# Mutating a nanobody against a bacterial DNA polymerase beta domain protein region

The starting design was a 116-residue nanobody (VHH) modelled against a bacterial DNA polymerase beta domain protein region. Residues are numbered sequentially along each chain, not by an antibody scheme.

Target sequence: MSVETRRLIAAITPILQRNRVVSAALFGSVARGEARPDSDLDLLVEFAPDVDLLDAAGLKLELEERLGRPVDLVSRRSLKPRLAPNILADCVPIL

Starting nanobody sequence: QVQLQESGGGLVQAGGSLRLSCVASGRSISGLLLVWFRQAPGKERKFVAAILTKSTEYAESVKGRFTISRDNAKNTVHLQMNSLKPEDTAVYYCHSRDLFEREEYWGKGTQVTVSS

This is the structural model for those sequences.
Amino acid sequence: MSVETRRLIAAITPILQRNRVVSAALFGSVARGEARPDSDLDLLVEFAPDVDLLDAAGLKLELEERLGRPVDLVSRRSLKPRLAPNILADCVPIL
Amino acid sequence: QVQLQESGGGLVQAGGSLRLSCVASGRSISGLLLVWFRQAPGKERKFVAAILTKSTEYAESVKGRFTISRDNAKNTVHLQMNSLKPEDTAVYYCHSRDLFEREEYWGKGTQVTVSS
Repeated sequence: MSVETRRLIAAITPILQRNRVVSAALFGSVARGEARPDSDLDLLVEFAPDVDLLDAAGLKLELEERLGRPVDLVSRRSLKPRLAPNILADCVPIL
Repeated sequence: QVQLQESGGGLVQAGGSLRLSCVASGRSISGLLLVWFRQAPGKERKFVAAILTKSTEYAESVKGRFTISRDNAKNTVHLQMNSLKPEDTAVYYCHSRDLFEREEYWGKGTQVTVSS
């Protein structure tokens, strides 16, 4: 895991925790070590049961503001079966 | 207590534009998630747009046509609505949420009517 990826994880972990994320993993180009600095950050997340869609939108916006790059949040509960093998193959657990 | 008051609604022909404003009183909007929702008669309230500090999110149906913005100095959030369609007809509600304290506030709404 690169120094840049470890710093990214350290920056976002407190944000994930205060937004009631139970578990999280990186996937996509950042997880594969192929990302450019401006690449989307792709996260697979599991929320606590009381998190609603607006809370999730707030998390996405908070991450984007902190990082200055687009963030794609995929909820584990909303993960479509057709997409799951590709996403799960890339996952690097972070929370 | 935060109070939210919307303005700028009205009747407009399809293809036209409106600018909604929502003025907050009682506390600063700085640090709040600010949101516009809309509700057509007999339907559920639906998300339109949100802004945190500067990052924005939009419902797919309004992307490219609507722009949310905030003016912290005036304690105001705006929704610029361009290329309006009859499907945009609804009462538009301003909403704020303190993500840290889990408090939320709603405005009373402003009617937008788009005629064909």

All structures were predicted, and every effect was obtained by comparing computed interfaces, with nothing measured.

The nanobody sat on a largely helical surface. In its CDR2, Leu52 lay against target Leu61, Glu62 and Glu65, residues 53 to 55 hydrogen-bonded to that Glu65, and Glu57 paired with target Lys60. In CDR3, Arg97 formed salt bridges with target Asp52 and Asp55, Leu99 covered target Gly58, and Arg102 paired with target Asp55 while lying near the like charge of target Arg20. Nanobody Val35, Phe37 and Arg97 met target Leu54.

Each design below carried mutations in the nanobody and was compared with the template, meaning the best design up to that point.

## p.Leu33Val and p.Lys54Ser

Applied together, p.Leu33Val and p.Lys54Ser were predicted to be highly detrimental to binding. In the template, Leu33 of CDR1 had grazed target Leu54, Gly58 and Leu61, while Lys54 had rested on target Glu65 and hydrogen-bonded to it through the backbone. The mutant could not be placed reliably, and this design alone could not separate the two changes.

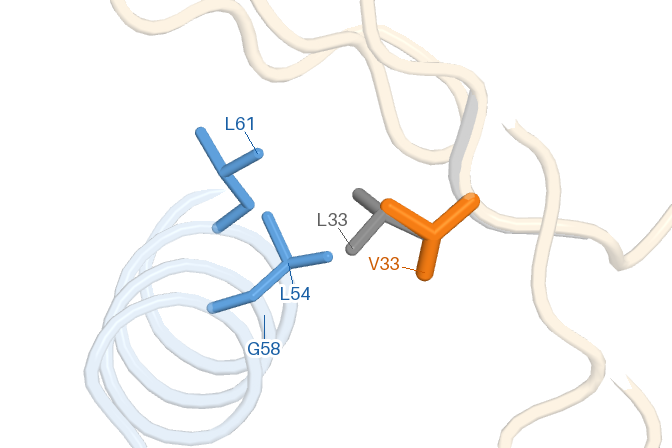
The p.Leu33Val variant laid onto the earlier pose near target Leu54, Gly58 and Leu61, with the old side chain gray, the new one orange and target residues blue. In every panel, a dashed line is a polar contact in that particular model; the text follows the consensus of the predictions, so the two can differ.

## p.Leu33Phe

Relative to the template, p.Leu33Phe seemed to disfavor the modelled complex. Where leucine had made only light contact, the aromatic ring pressed against target Leu54, Ala57, Gly58 and Leu61. More hydrophobic contact therefore did not mean a better design, perhaps because the rigid ring fitted this patch awkwardly.

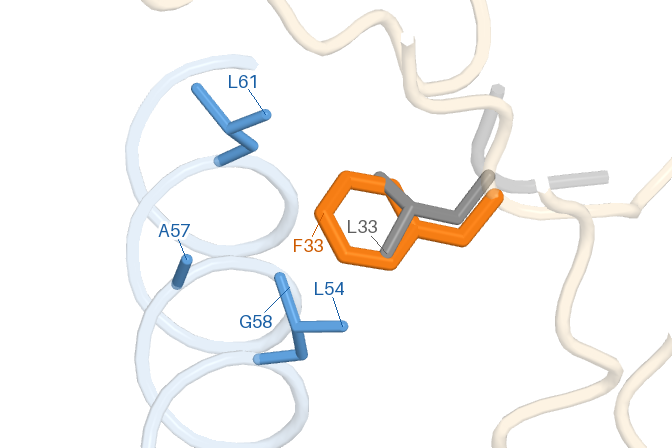
The p.Leu33Phe mutation with target Leu54, Ala57, Gly58 and Leu61.

## p.Ser55Tyr

The p.Ser55Tyr mutation severely compromised predicted affinity. Nanobody Ser55 had nestled against target Leu61 and Glu65, with a backbone hydrogen bond to the latter. Tyrosine gave no dependable pose, suggesting that its ring was too bulky where CDR2 approached the helix.

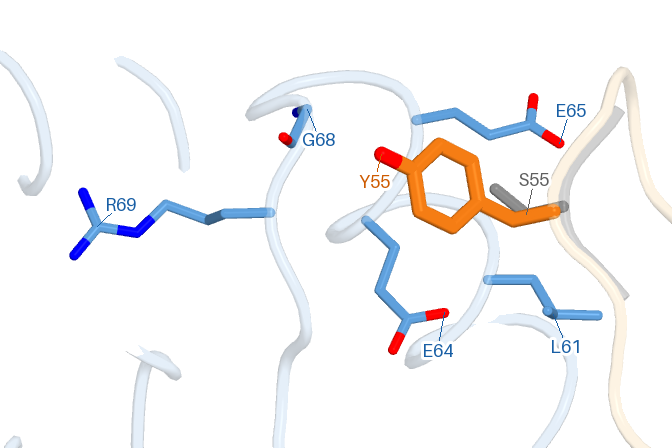
The p.Ser55Tyr mutation with target Leu61, Glu64 and Glu65.

## p.Ser55Gln

In this nanobody, p.Ser55Gln was predicted to be very harmful to binding. Glutamine is polar like serine but considerably longer, and the close fit against target Leu61 and Glu65 gave way to an uncertain placement. Keeping a hydrogen-bonding side chain was apparently not enough.

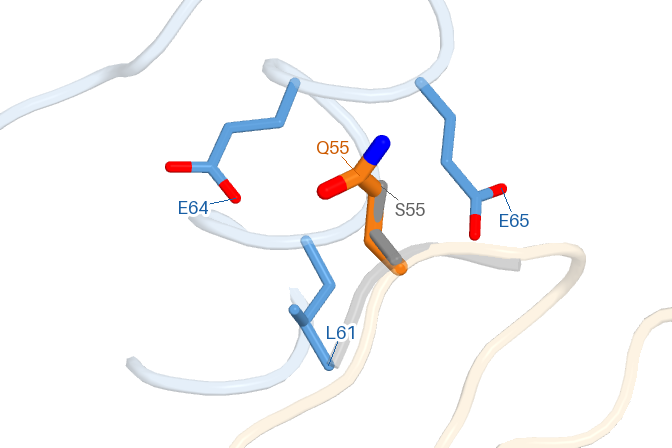
The p.Ser55Gln mutation with target Leu61, Glu64 and Glu65.

## p.Lys54Asn and p.Thr56Ile

Compared with the template, p.Lys54Asn with p.Thr56Ile seemed to strongly disfavor complex formation in the model. The first shortened the side chain lying on target Glu65, and the second replaced a threonine that had brushed target Leu61 with a larger, nonpolar residue. No trustworthy pose emerged, and either mutation could have been responsible.

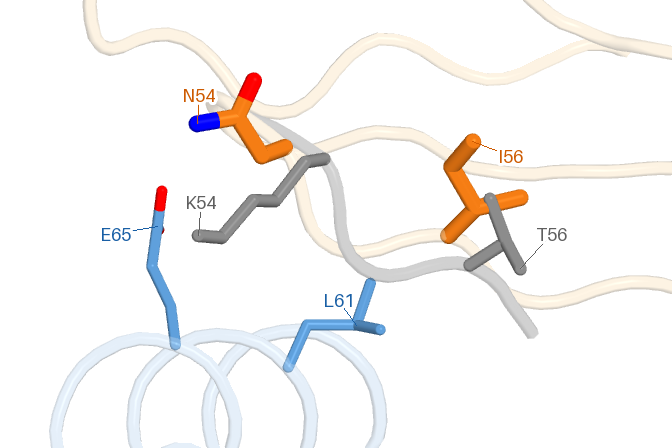
The p.Lys54Asn and p.Thr56Ile mutations with target Leu61 and Glu65.

## p.Ser55Arg

The p.Ser55Arg mutation compromised computed affinity. Arginine kept serine's contacts and also reached target Glu64, but it formed no salt bridge, and nanobody Lys54 no longer rested on target Glu65. Its flexibility and positive charge may have made it less disruptive than tyrosine or glutamine beside these glutamates.

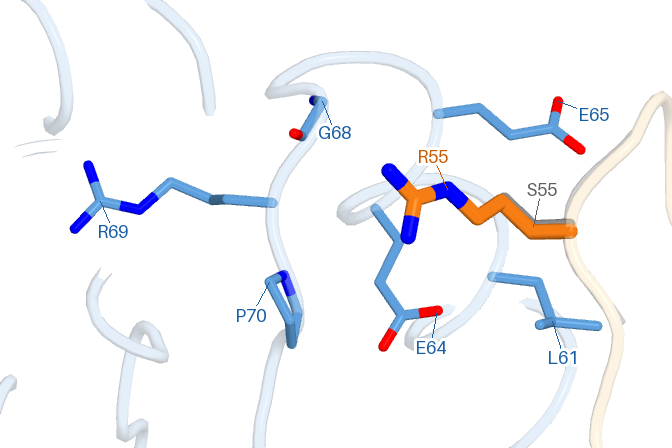
The p.Ser55Arg mutation with target Leu61, Glu64 and Glu65.

## p.Ser55His

Applied to the template, p.Ser55His was predicted to be highly detrimental to binding. With an imidazole ring replacing the serine beside target Leu61 and Glu65, the nanobody had no well-defined position. Four larger residues had now fared worse than serine, which pointed to limited room.

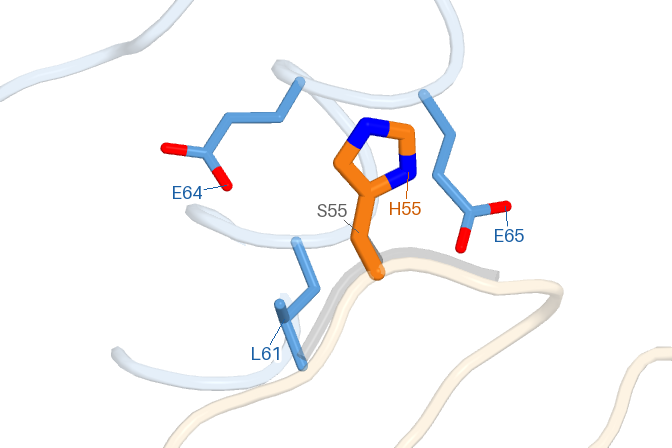
The p.Ser55His mutation with target Leu61, Glu64 and Glu65.

## p.Leu99Arg

Relative to the template, p.Leu99Arg seemed to favor the modelled complex. Leucine at this CDR3 position had simply covered target Gly58. Arginine preserved that contact while adding a salt bridge to target Glu62 and a hydrogen bond to target Asn19. Its long stem could apparently do leucine's job while its charged tip reached polar partners. This design became the template.

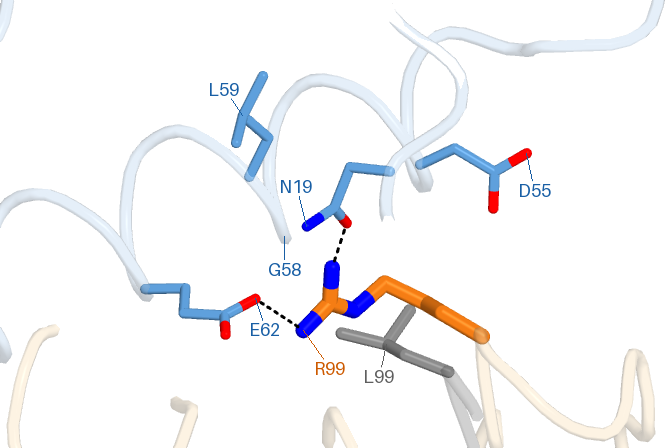
The p.Leu99Arg mutation with target Asn19, Gly58 and Glu62.

## p.Ser55Ala and p.Glu104Ser

Together, p.Ser55Ala and p.Glu104Ser boosted predicted affinity. Nanobody Ala55 retained serine's contacts with target Leu61 and Glu65, including the backbone hydrogen bond, so the hydroxyl appeared dispensable. In CDR3, Glu104 had lacked a steady partner, whereas Ser104 lightly touched target Leu54. Removing a negative charge may also have suited this acidic surface.

The surrounding contacts shifted too. Nanobody Leu33 and His95 took over from Val35 and Phe37 on target Leu54, Leu33 left target Gly58, and Arg99 gained a hydrogen bond to that glycine's backbone. Neither mutation could be credited alone, and both entered the template.

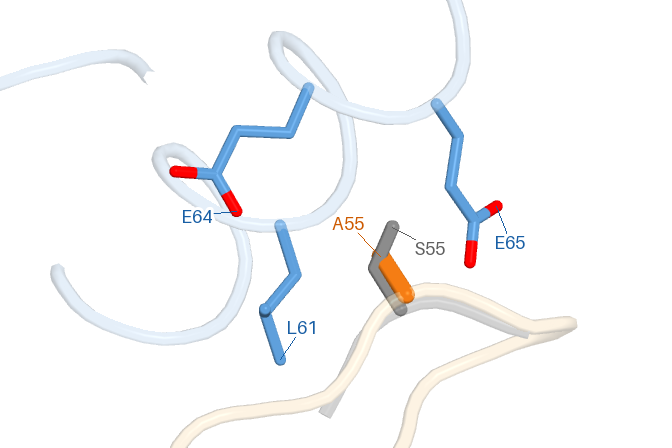
The p.Ser55Ala mutation with target Leu61, Glu64 and Glu65.

## p.Leu33Ala and p.Leu52Ile

In combination, p.Leu33Ala and p.Leu52Ile were predicted to be very damaging to binding. Alanine removed most of the side chain resting on target Leu54, while isoleucine moved the branch point of the one lying against target Leu61, Glu62 and Glu65. The resulting pose was unreliable, and the individual effects remained unresolved.

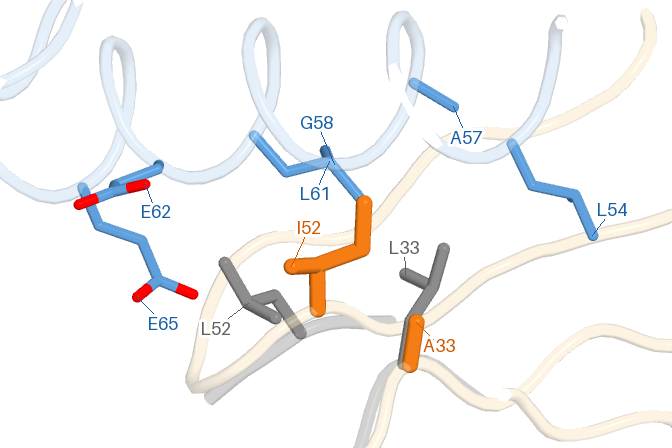
The p.Leu33Ala and p.Leu52Ile variant laid onto the earlier pose near target Leu54, Leu61, Glu62 and Glu65.

## p.Leu52Arg and p.Arg97Tyr

Against the template, p.Leu52Arg with p.Arg97Tyr seemed to strongly disfavor the predicted complex. One placed a charge where leucine had met target Leu61, and the other removed the charge that had paired with target Asp52 and Asp55. Either could plausibly explain why no credible pose was found.

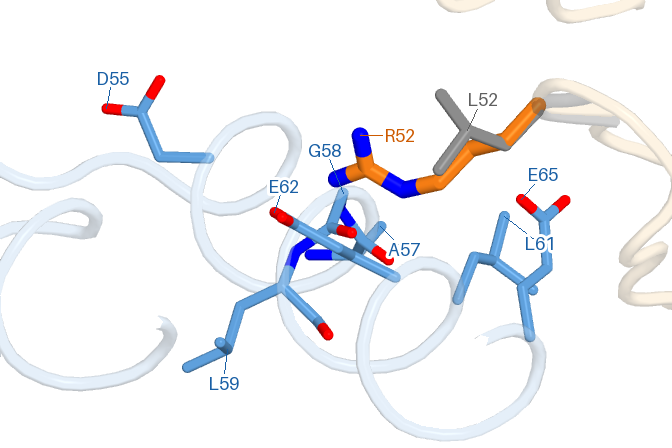
The p.Leu52Arg mutation, from the variant laid onto the earlier pose, near target Leu61, Glu62 and Glu65.

## p.Lys54Arg

The p.Lys54Arg mutation left predicted affinity about the same. Arginine kept the hydrogen bond from its own backbone to target Glu65 and exchanged lysine's packing for a hydrogen bond to that residue's backbone. Nanobody Arg102 also gained contact with target Asp50. These changes brought no clear advantage, and lysine was retained.

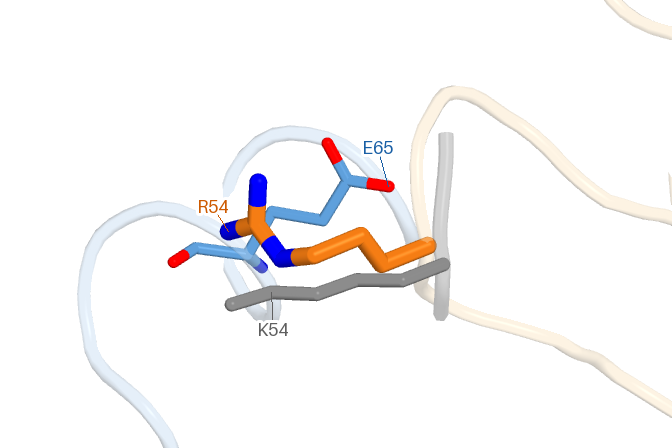
The p.Lys54Arg mutation with target Glu65.

## p.Arg97Asn

Applied to this nanobody, p.Arg97Asn was predicted to be highly detrimental to binding. The short, neutral asparagine lost the salt bridges to target Asp52 and Asp55 and only skimmed target Leu54. Nanobody Leu33 also left that leucine, and Arg99 lost its bond to the backbone of target Gly58. New contacts from nanobody Phe37 to target Leu54 and from Phe100 to target Arg18 did not compensate, suggesting that arginine's reach and charge anchored CDR3.

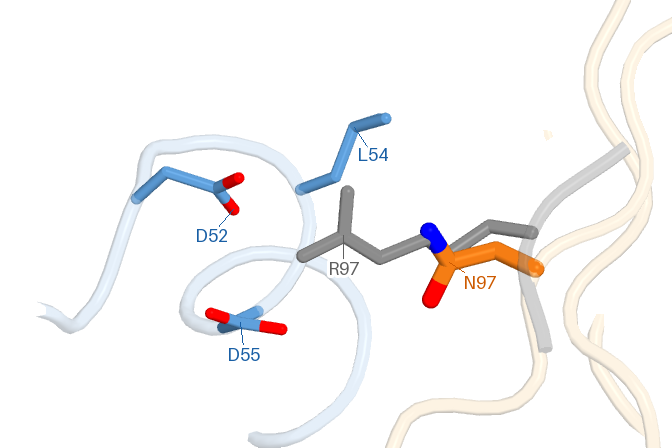
The p.Arg97Asn mutation with target Asp52, Leu54 and Asp55.

## p.Leu33Val

Relative to the template, p.Leu33Val alone seemed to strongly disfavor the modelled complex, leaving no reliable pose. Leucine had packed against target Leu54, which the shorter, beta-branched valine may have struggled to reach. Since phenylalanine had also fared worse, the position appeared to need leucine's size and shape as well as its hydrophobicity.

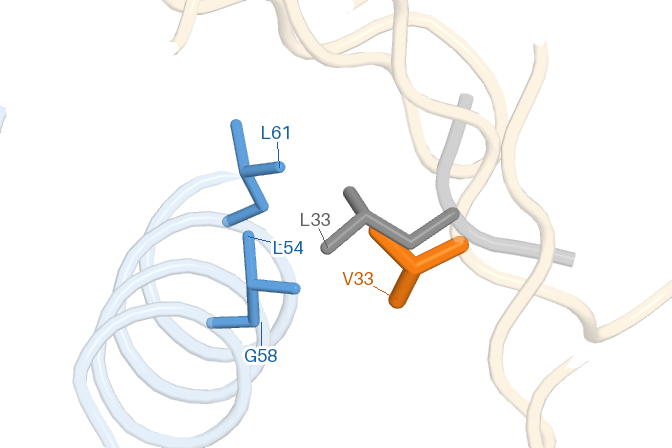
The p.Leu33Val mutation with target Leu54, Gly58 and Leu61.

## p.Leu52Val and p.Thr53Asn

The paired mutations p.Leu52Val and p.Thr53Asn severely compromised computed affinity. Valine shortened the side chain spanning target Leu61, Glu62 and Glu65, while asparagine replaced a threonine bonded to target Glu65 through both backbone and side chain. The mutant's placement was uncertain, so the loss could not be traced to either contact.

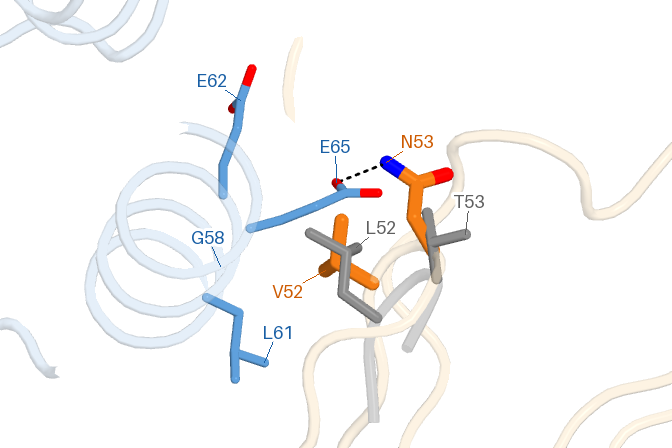
The p.Leu52Val and p.Thr53Asn mutations with target Leu61, Glu62 and Glu65.

## p.Leu32Asp

In this nanobody, p.Leu32Asp was predicted to be beneficial for binding. Neither leucine nor aspartate at this CDR1 position made steady contact with the target, and the only addition was renewed packing of nanobody Arg102 against target Arg20. The contacts did not explain the gain, although an indirect effect on loop shape was possible. The mutation was carried into the template.

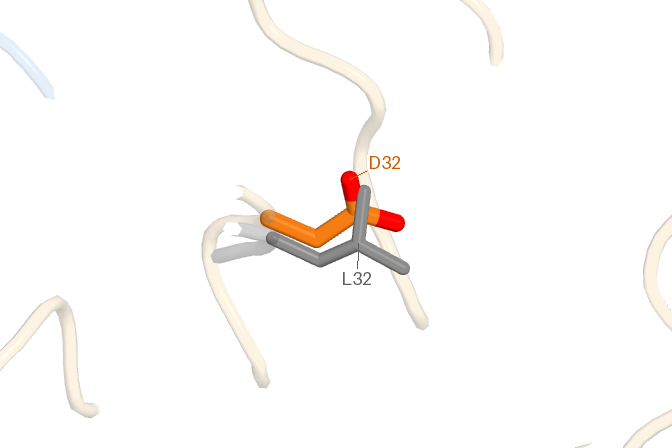
The p.Leu32Asp mutation, with no target residue close enough to be drawn.

## p.Lys54Arg with Asp32 present

On the updated template, p.Lys54Arg seemed to leave the modelled complex essentially unaffected. Arginine again preserved the backbone hydrogen bond to target Glu65 without lysine's packing. Both long, basic residues appeared to suit the position, and lysine stayed.

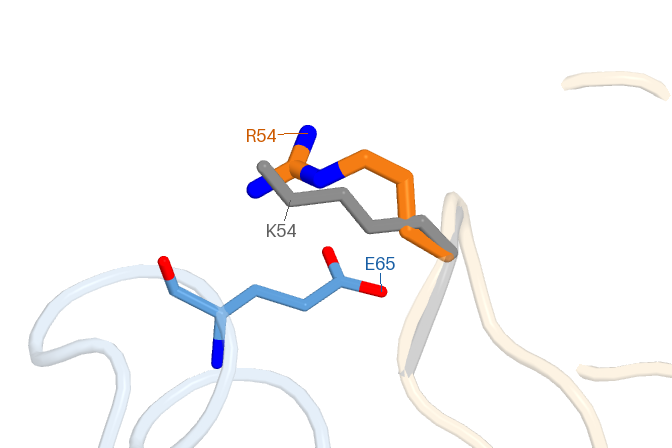
The p.Lys54Arg mutation beside target Glu65.

## p.Leu52Ser

The p.Leu52Ser mutation sharply reduced predicted affinity. Serine still touched target Leu61 and made a hydrogen bond to target Glu65, but it lost leucine's packing on both that glutamate and target Glu62. Nanobody Thr53 also lost its side-chain bond to target Glu65. A small polar group was apparently a poor substitute for broad nonpolar coverage of the helix.

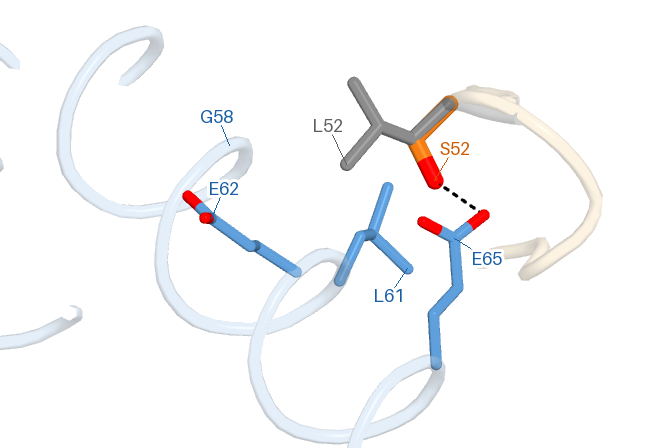
The p.Leu52Ser mutation with target Leu61, Glu62 and Glu65.

## p.Thr53Tyr

Applied to the template, p.Thr53Tyr was predicted to be roughly neutral for binding. Tyrosine lay against target Glu65 in place of threonine's hydrogen bonds, while nanobody Leu52 and Lys54 stopped packing on that residue. The ring's contact may have offset those losses, but threonine was kept.

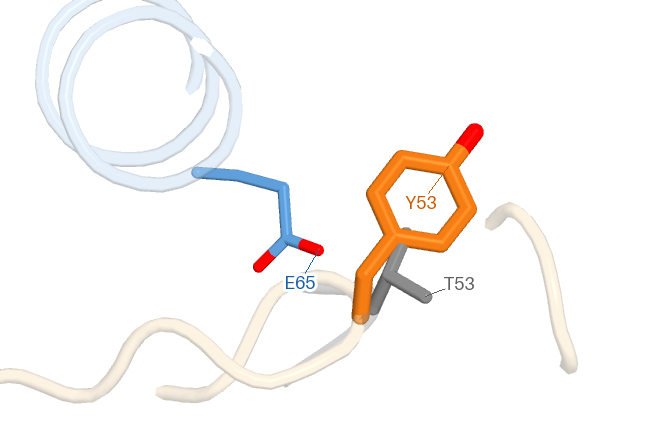
The p.Thr53Tyr mutation with target Glu65.

## The final design

The best design combined p.Leu32Asp, p.Ser55Ala, p.Leu99Arg and p.Glu104Ser. It was predicted to bind far better than the starting nanobody, with a confidently modelled interface.

Final nanobody sequence: QVQLQESGGGLVQAGGSLRLSCVASGRSISGDLLVWFRQAPGKERKFVAAILTKATEYAESVKGRFTISRDNAKNTVHLQMNSLKPEDTAVYYCHSRDRFERESYWGKGTQVTVSS

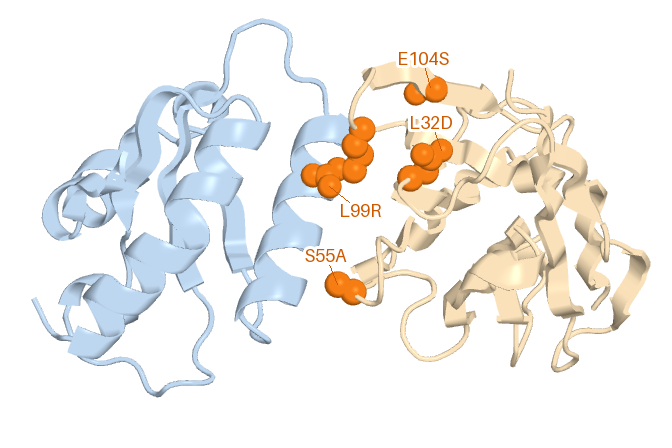
The whole final complex, with the target pale blue, the nanobody pale orange and side chains differing from the start shown as orange spheres.

## What the predictions favored against this target

The predictions favored long, positively charged CDR3 side chains facing the target's acidic residues. Nanobody Arg97 paired with target Asp52 and Asp55, and Arg99 with target Glu62 while also bonding to Asn19 and Gly58. Nanobody Arg102, which was never varied, bridged target Asp50 and Asp55.

The target's hydrophobic residues were best met by leucines, with nanobody Leu33 on target Leu54 and nanobody Leu52 on target Leu61 and the adjacent glutamates. CDR2 held target Glu65 largely through its backbone, favoring a small residue at position 55 and accepting lysine or arginine at 54 and threonine or tyrosine at 53. Nanobody Asp32 was favored for unclear reasons, and Ser104 was assessed only alongside Ala55.

In the nanobody, the predictions argued against enlarging residue 55, shrinking or enlarging Leu33, making Leu52 small and polar, or replacing Arg97 with a short, neutral residue. Extra contacts alone did not guarantee a better design.